# Stepwise changes to a minibinder for RPABC2

The target is RPABC2, a subunit of DNA-directed RNA polymerases I, II and III.

Target sequence: MDATQTNGEVAVGTIPGESQPNKTRVTTPYLTKYERARVLGTRALQISMNAPVLVQLDGESDPLQIALKELSQGKIPLIIRRYLPDGSFEDWSVSELISE

Starting binder: SLREELIREERALFASLDDVDPENLEEIEKQVDELMRLAKRFRRSVDSEDDIRLYKVIRTFLKFIQYLLENRDDDEDDEEAFLALLRMAKADFQ

Co-folded model of the target and the binder:
Amino acid sequence: MDATQTNGEVAVGTIPGESQPNKTRVTTPYLTKYERARVLGTRALQISMNAPVLVQLDGESDPLQIALKELSQGKIPLIIRRYLPDGSFEDWSVSELISE
Amino acid sequence: SLREELIREERALFASLDDVDPENLEEIEKQVDELMRLAKRFRRSVDSEDDIRLYKVIRTFLKFIQYLLENRDDDEDDEEAFLALLRMAKADFQ
């Protein structure tokens, strides 16, 4: 089954508790380059505003570089909401998406 | 003031990103470089936590724009998608 295209609307955030975990998901399991950019920008901003860093740092101090390290280790604490053409949505944890 | 100049130039960059097209990418890159230099002057002139935080946020945004420009996917050649990405880059930083 081909991944269903979203209608181009993607929300990024930490929206706890509203996911429906038994919902069948039909979109790609890959983090798109669009989503990757949104996730990195959002997380780098959070880190620049003193959010707790979720990876061990080996001298990194730049929020974007820290966000990149978090992404590579699957530690970004964000959820992507993908809106489908019928108005429904899928929630994907960034950590469960395949990134490159 | 230097703070007022920094905020004004950041707003100008936001406007340029809203109007981004292939012909102004070099101008945006120059705006980012100039704003980075201005931000560094601002950082050297301030000591308050609020001003340092403003600097860190603006610096993070500028580095993110530089990252997007330096890591453009040549293989995809989807110019419209890349431009849309640049327009969206400012969304969390406004």
């Amino acid at each position: 089954m081909d991944a269903t295209q979203t209608n181009g609307e993607v929300a990024v955030g930490t929206i706890p508790g509203e996911s429906q975990p038994n919902k069948t998901r039909v979109t790609t399991p890959y983090l798109t380059k669009y989503e990757r950019a949104r996730v990195l920008g959002t997380r780098a901003l959070q880190i620049s505003m003193n959010a707790p860093v979720l990876v061990q740092l080996d001298g990194e101090s730049d929020p974007l570089q820290i966000a990149l390290k978090e992404l590579s280790q699957g530690k970004i604490p964000l959820i992507i909401r993908r809106y489908l053409p019928d108005g429904s949505f899928e929630d994907w944890s960034v950590s469960e998406l395949i990134s490159e | 003031s230097l703070r007022e100049e920094l905020i004004r130039e950041e707003r100008a960059l936001f406007a340029s990103l809203d109007d981004v097209d292939p012909e102004n990418l070099e101008e945006i890159e120059k705006q980012v470089d100039e704003l980075m230099r201005l931000a560094k002057r601002f950082r050297r002139s301030v000591d308050s936590e609020d001003d340092i935080r403003l600097y860190k946020v603006i610096r993070t945004f500028l580095k993110f724009i530089q990252y997007l420009l330096e890591n453009r996917d040549d293989d995809e050649d989807d110019e419209e998608a890349f431009l849309a990405l640049l327009r969206m880059a400012k969304a969390d930083f406004q």

All structures here are modelled, and every statement about binding is a prediction drawn from them rather than a measurement.

1. Here is the prediction for L85V+M88P: binding is sharply down. In binder helix 4, V85 still meets target Y34 and A37, but P88 loses methionine's contact with Y34 and keeps only R38. Proline lacks a backbone hydrogen-bond donor and probably distorts the helix. The starting design remains the current lead.

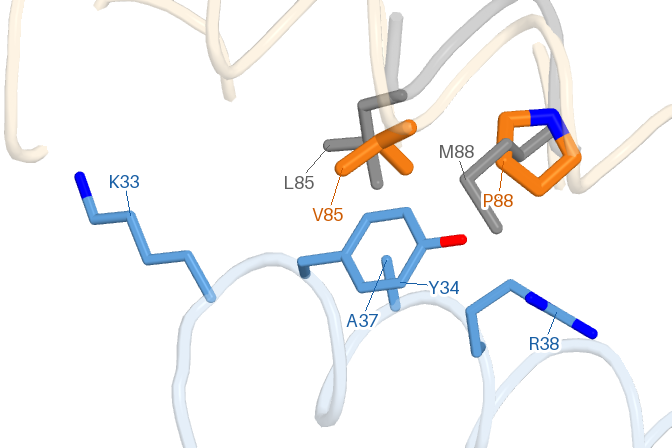
L85V+M88P near target Y34, A37 and R38, with old side chains gray, new ones orange and target residues blue. Dashes in these pictures mark polar contacts in a single prediction; the text counts only contacts that most of the models share.

2. K63L+Y67I+A81G+D92G, placed in the current lead, shifts predicted binding very unfavorably. The model finds no reliable placement, so only the old contacts can guide us. Binder Y67, in helix 3, hydrogen-bonded to target R36 and lay against L40, L64 and L68, while binder D92 hydrogen-bonded to target T42. Neither isoleucine nor glycine can supply those side-chain bonds.

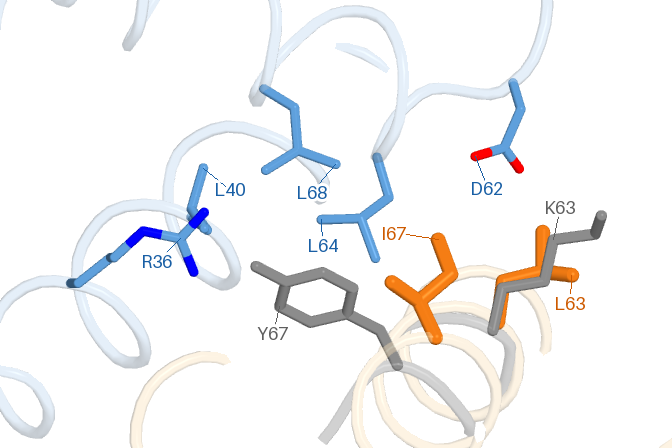
Y67I and K63L with target R36, L40, D62, L64 and L68.

3. K63R+A84G yields a binder predicted to be about equivalent to the current lead. Binder K63 only grazed target D62, whereas arginine forms a salt bridge with it. Position 84 makes no lasting contact either way. Glycine's cost to helix stability may offset the bridge, or the bridge may simply add little. Neither replacement is kept.

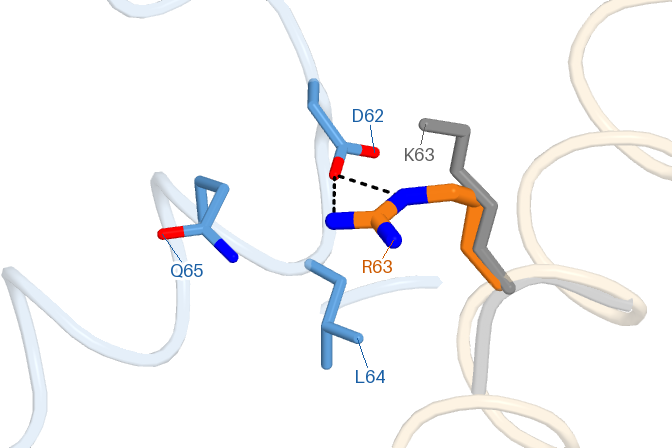
K63R beside target D62, L64 and Q65.

4. For E76L+A81Y+M88V+F93L, predicted binding is down. Binder Y81 gains contact with target K33, Y34 and A37, but the pose shifts: position 88 leaves target Y34 and R38 for G41 and L45. Those were the partners of binder F93, whose leucine substitute makes no stable contact. The smaller side chains plausibly leave helix 4 less well seated.

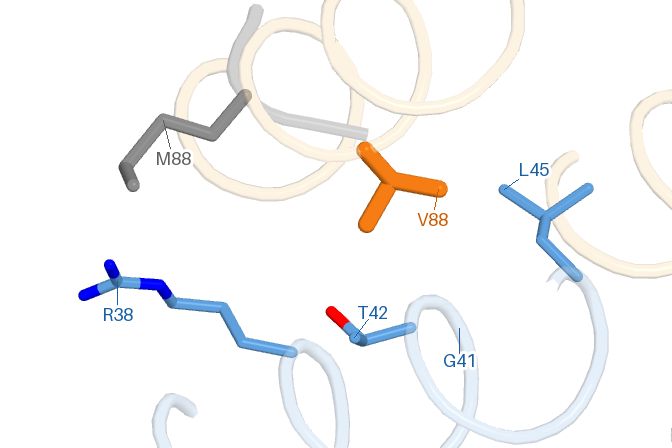
M88V with target R38, G41, T42 and L45, the old binder laid onto the new pose.

5. F64Q+F93Y shifts predicted binding strongly for the worse, leaving no dependable pose. Binder F64 covered target A37, L40 and G41, and F93 covered G41 and L45. Alanine and glycine leave room on a helix for a flat, nonpolar ring. Both replacements bring polar groups to this surface, a likely mismatch.

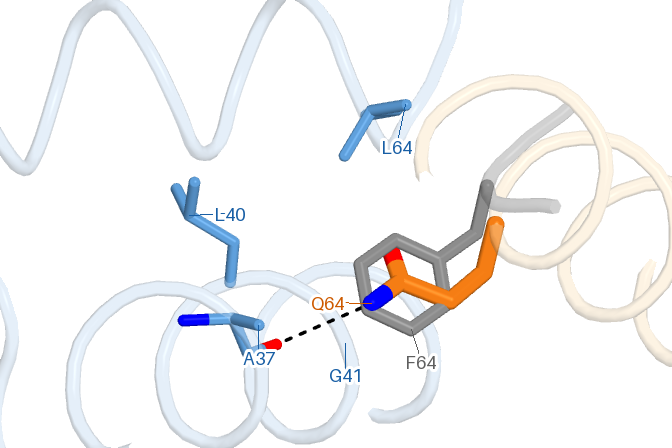
F64Q with target A37, L40, G41 and L64.

6. V57F+T60Y+E76W+L85F yields a much looser binder in the prediction, with no trustworthy placement. In helix 3, binder V57 touched target L45, and T60 fitted against A44 and S48. In helix 4, L85 met target Y34 and A37. Rings at these positions may crowd the helices apart.

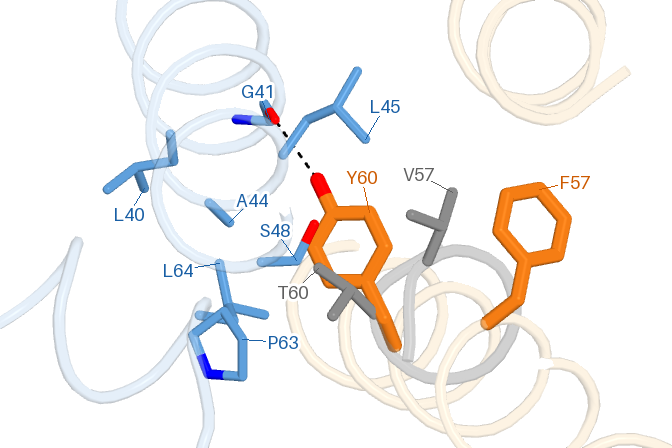
T60Y and V57F near target A44, L45 and S48.

7. The call for R59I+T60F+F64M+F93L is that predicted binding falls steeply. Again the model cannot settle on a complex. Isoleucine cannot form binder R59's salt bridge to target D62, position 60 grows bulky, and both rings over target G41 disappear. Any of these could contribute.

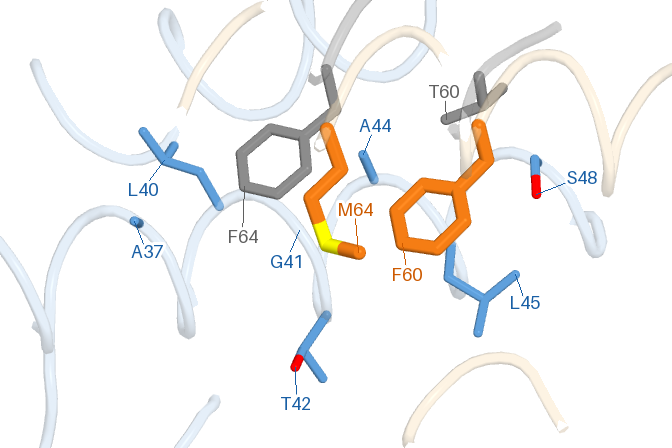
T60F and F64M with target A37, L40, G41, A44 and S48.

8. R59K+K63Y+F64H+Y67F, placed in the current lead, greatly weakens predicted binding, and no credible pose emerges. Several of these replacements look conservative. Yet Y67F removes the hydroxyl suited to bonding with target R36, and F64H sets a more polar ring against nonpolar target A37 and L40.

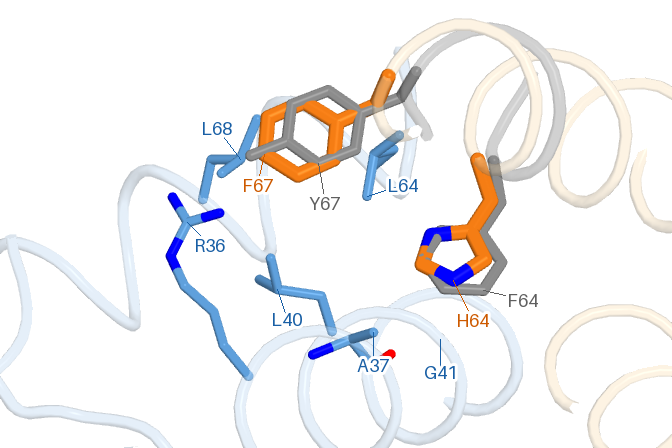
Y67F and F64H with target R36, A37, L40 and G41.

9. V57F+L85Y+D92E+F93W yields a binder predicted to be far looser. Binder F57 and W93 retain their predecessors' partners, while Y85 trades target Y34 for R38. Binder E92 gives up target T42 for a salt bridge with R38. These contacts do not readily explain so large a drop.

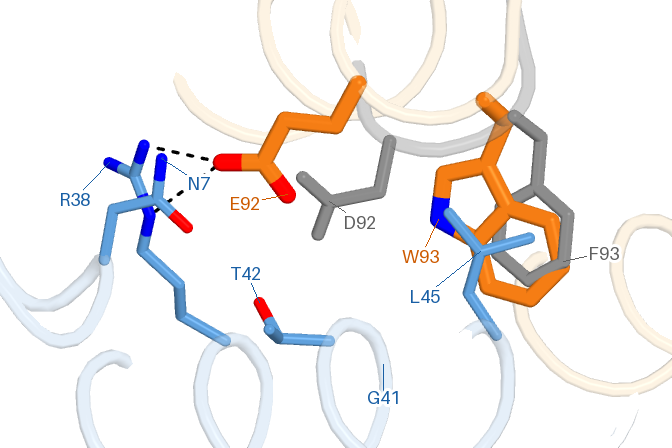
D92E and F93W with target R38, G41, T42 and L45.

10. Here is the prediction for D50A+K63R+R72Y+A81M: binding is up. Binder R63 bridges to target D62, while A50, like D50, has no regular partner. Loop residue 72 had none either, but as tyrosine it hydrogen-bonds to the backbone of target K33 and rests against K33 and A37. Binder M81 reaches target K33 and Y34, where alanine only brushed Y34. Meanwhile, binder D92 loses a hydrogen bond to target T42.

The same arginine brought no net gain in step 3, so the added coverage around target K33 and Y34 is a plausible, though unproven, cause. All four replacements are carried forward in the new current lead.

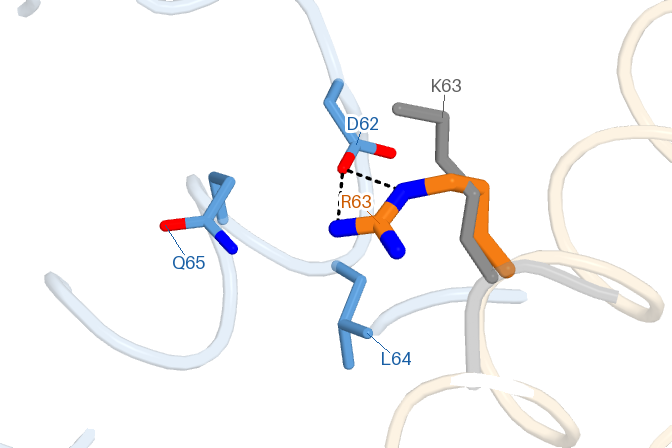
K63R with target D62, L64 and Q65.

11. M88F+D92L, placed in the current lead, shifts predicted binding favorably. Binder M88 had come to only skim target Y34 and R38, whereas phenylalanine lies against R38. Binder D92 had been forming a salt bridge with that arginine, whereas leucine settles onto target G41, T42 and L45. Covering this largely nonpolar patch appears to be worth more than the charge pair, although the two replacements cannot be separated. Both are kept, and this becomes the current lead.

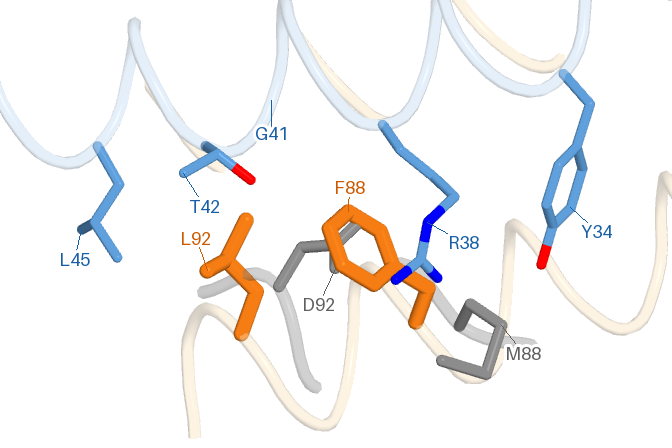
D92L and M88F with target Y34, R38, G41, T42 and L45.

12. R59S+F88Q yields a much looser binder by prediction. Binder S59 loses the bridge to target D62, and Q88 gives up R38 and only grazes Y34. Binder N71 also loses its backbone hydrogen bond to target K33. Weakening a contact on each binding helix probably loosens the whole fit.

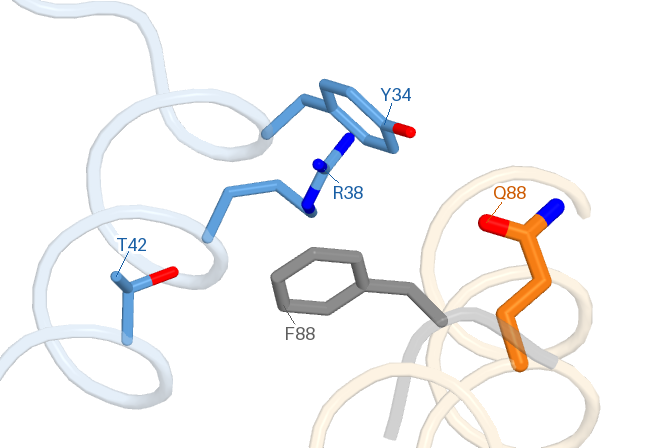
F88Q with target Y34, R38 and T42.

13. For E27D+R37E+D77A+M81P, predicted binding is flat. Binder positions 27 and 37, in helix 2, stay clear of the target. D77A removes a salt bridge to target K33, but neighboring binder E76 forms one instead, perhaps compensating. Binder P81 keeps only faint contact with target Y34. It may be tolerated because proline disturbs the start of a helix less than the middle. The current lead is unchanged.

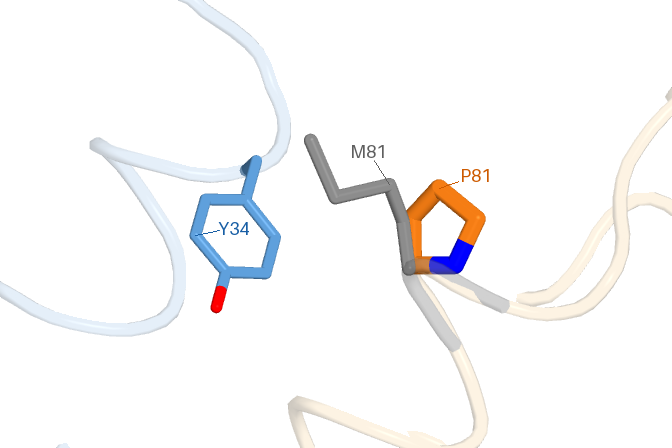
M81P beside target Y34.

14. V57N+L68E+D77E+L92F shifts predicted binding heavily for the worse, and the pose becomes uncertain. Binder L68 lay near target A37 and probably also supports the binder's core, where a charge would be costly. Phenylalanine at 92 may also overfill the space leucine occupied over target G41, T42 and L45.

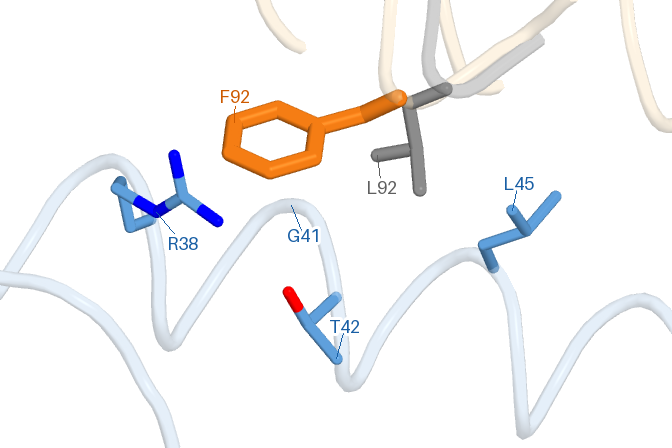
L92F with target R38, G41, T42 and L45.

15. V57W+F88L yields a binder predicted to be looser. Despite its size, binder W57 only brushes target L45. Binder L88 touches target Y34 and A37 as well as R38, but binder Y67 and L85 lose A37, and R59 loses its bridge to target D62. The local gain seems to come at the expense of the wider fit.

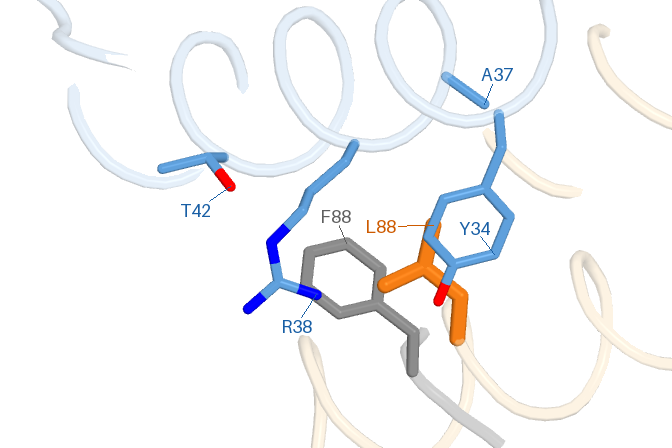
F88L with target Y34, A37, R38 and T42.

16. The call for R59Y+F64M+Y67H+D77I is that predicted binding is down. Binder Y59 touches target D62 and P63 but cannot form a salt bridge. Binder M64 keeps target G41 and loses A37, while H67 retains only target L64 and loses the hydrogen bond to R36. Binder I77 leaves target K33, though E76 again steps in. Thinner coverage by helix 3 probably contributes to the decline.

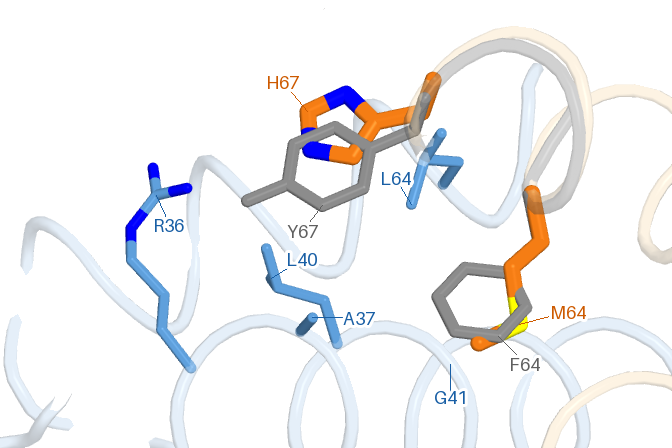
Y67H and F64M with target R36, A37, L40, G41 and L64.

The best design overall comes from step 11 and carries D50A+K63R+R72Y+A81M+M88F+D92L. It has a confidently modelled interface and is predicted to bind far better than the start.

Final binder: SLREELIREERALFASLDDVDPENLEEIEKQVDELMRLAKRFRRSVDSEADIRLYKVIRTFLRFIQYLLENYDDDEDDEEMFLALLRFAKALFQ

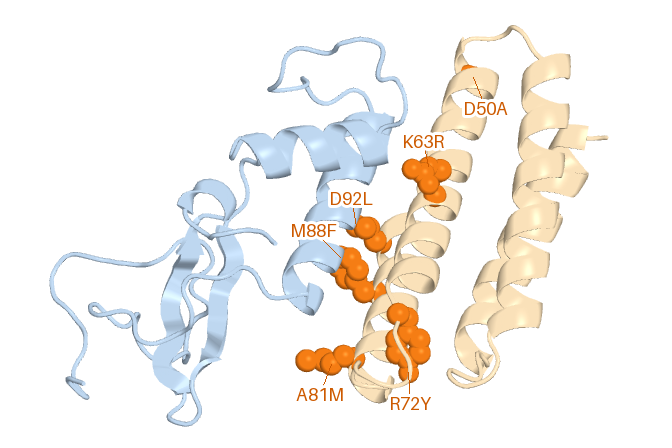
The final complex, with the target pale blue, the binder pale orange and side chains that differ from the start as orange spheres.

The predictions favor nonpolar coverage of the target helix from Y34 to S48. On the binder, that means phenylalanines at 64 and 93, a small side chain such as threonine at 60, leucine at 85, and F88 together with L92. Binder Y67 adds both a ring and a hydrogen bond to target R36. At the edges, the models favor binder R59, joined by R63, facing target D62. Near target K33, they favor an acidic side chain at binder position 76 or 77, plus the backbone bond from N71.

The predictions disfavor designs with rings at binder positions 57 or 60, polar residues at 64 or 88, a charge at 68, or proline in the middle of helix 4. Since every step combined replacements, these preferences are inferences from groups of changes.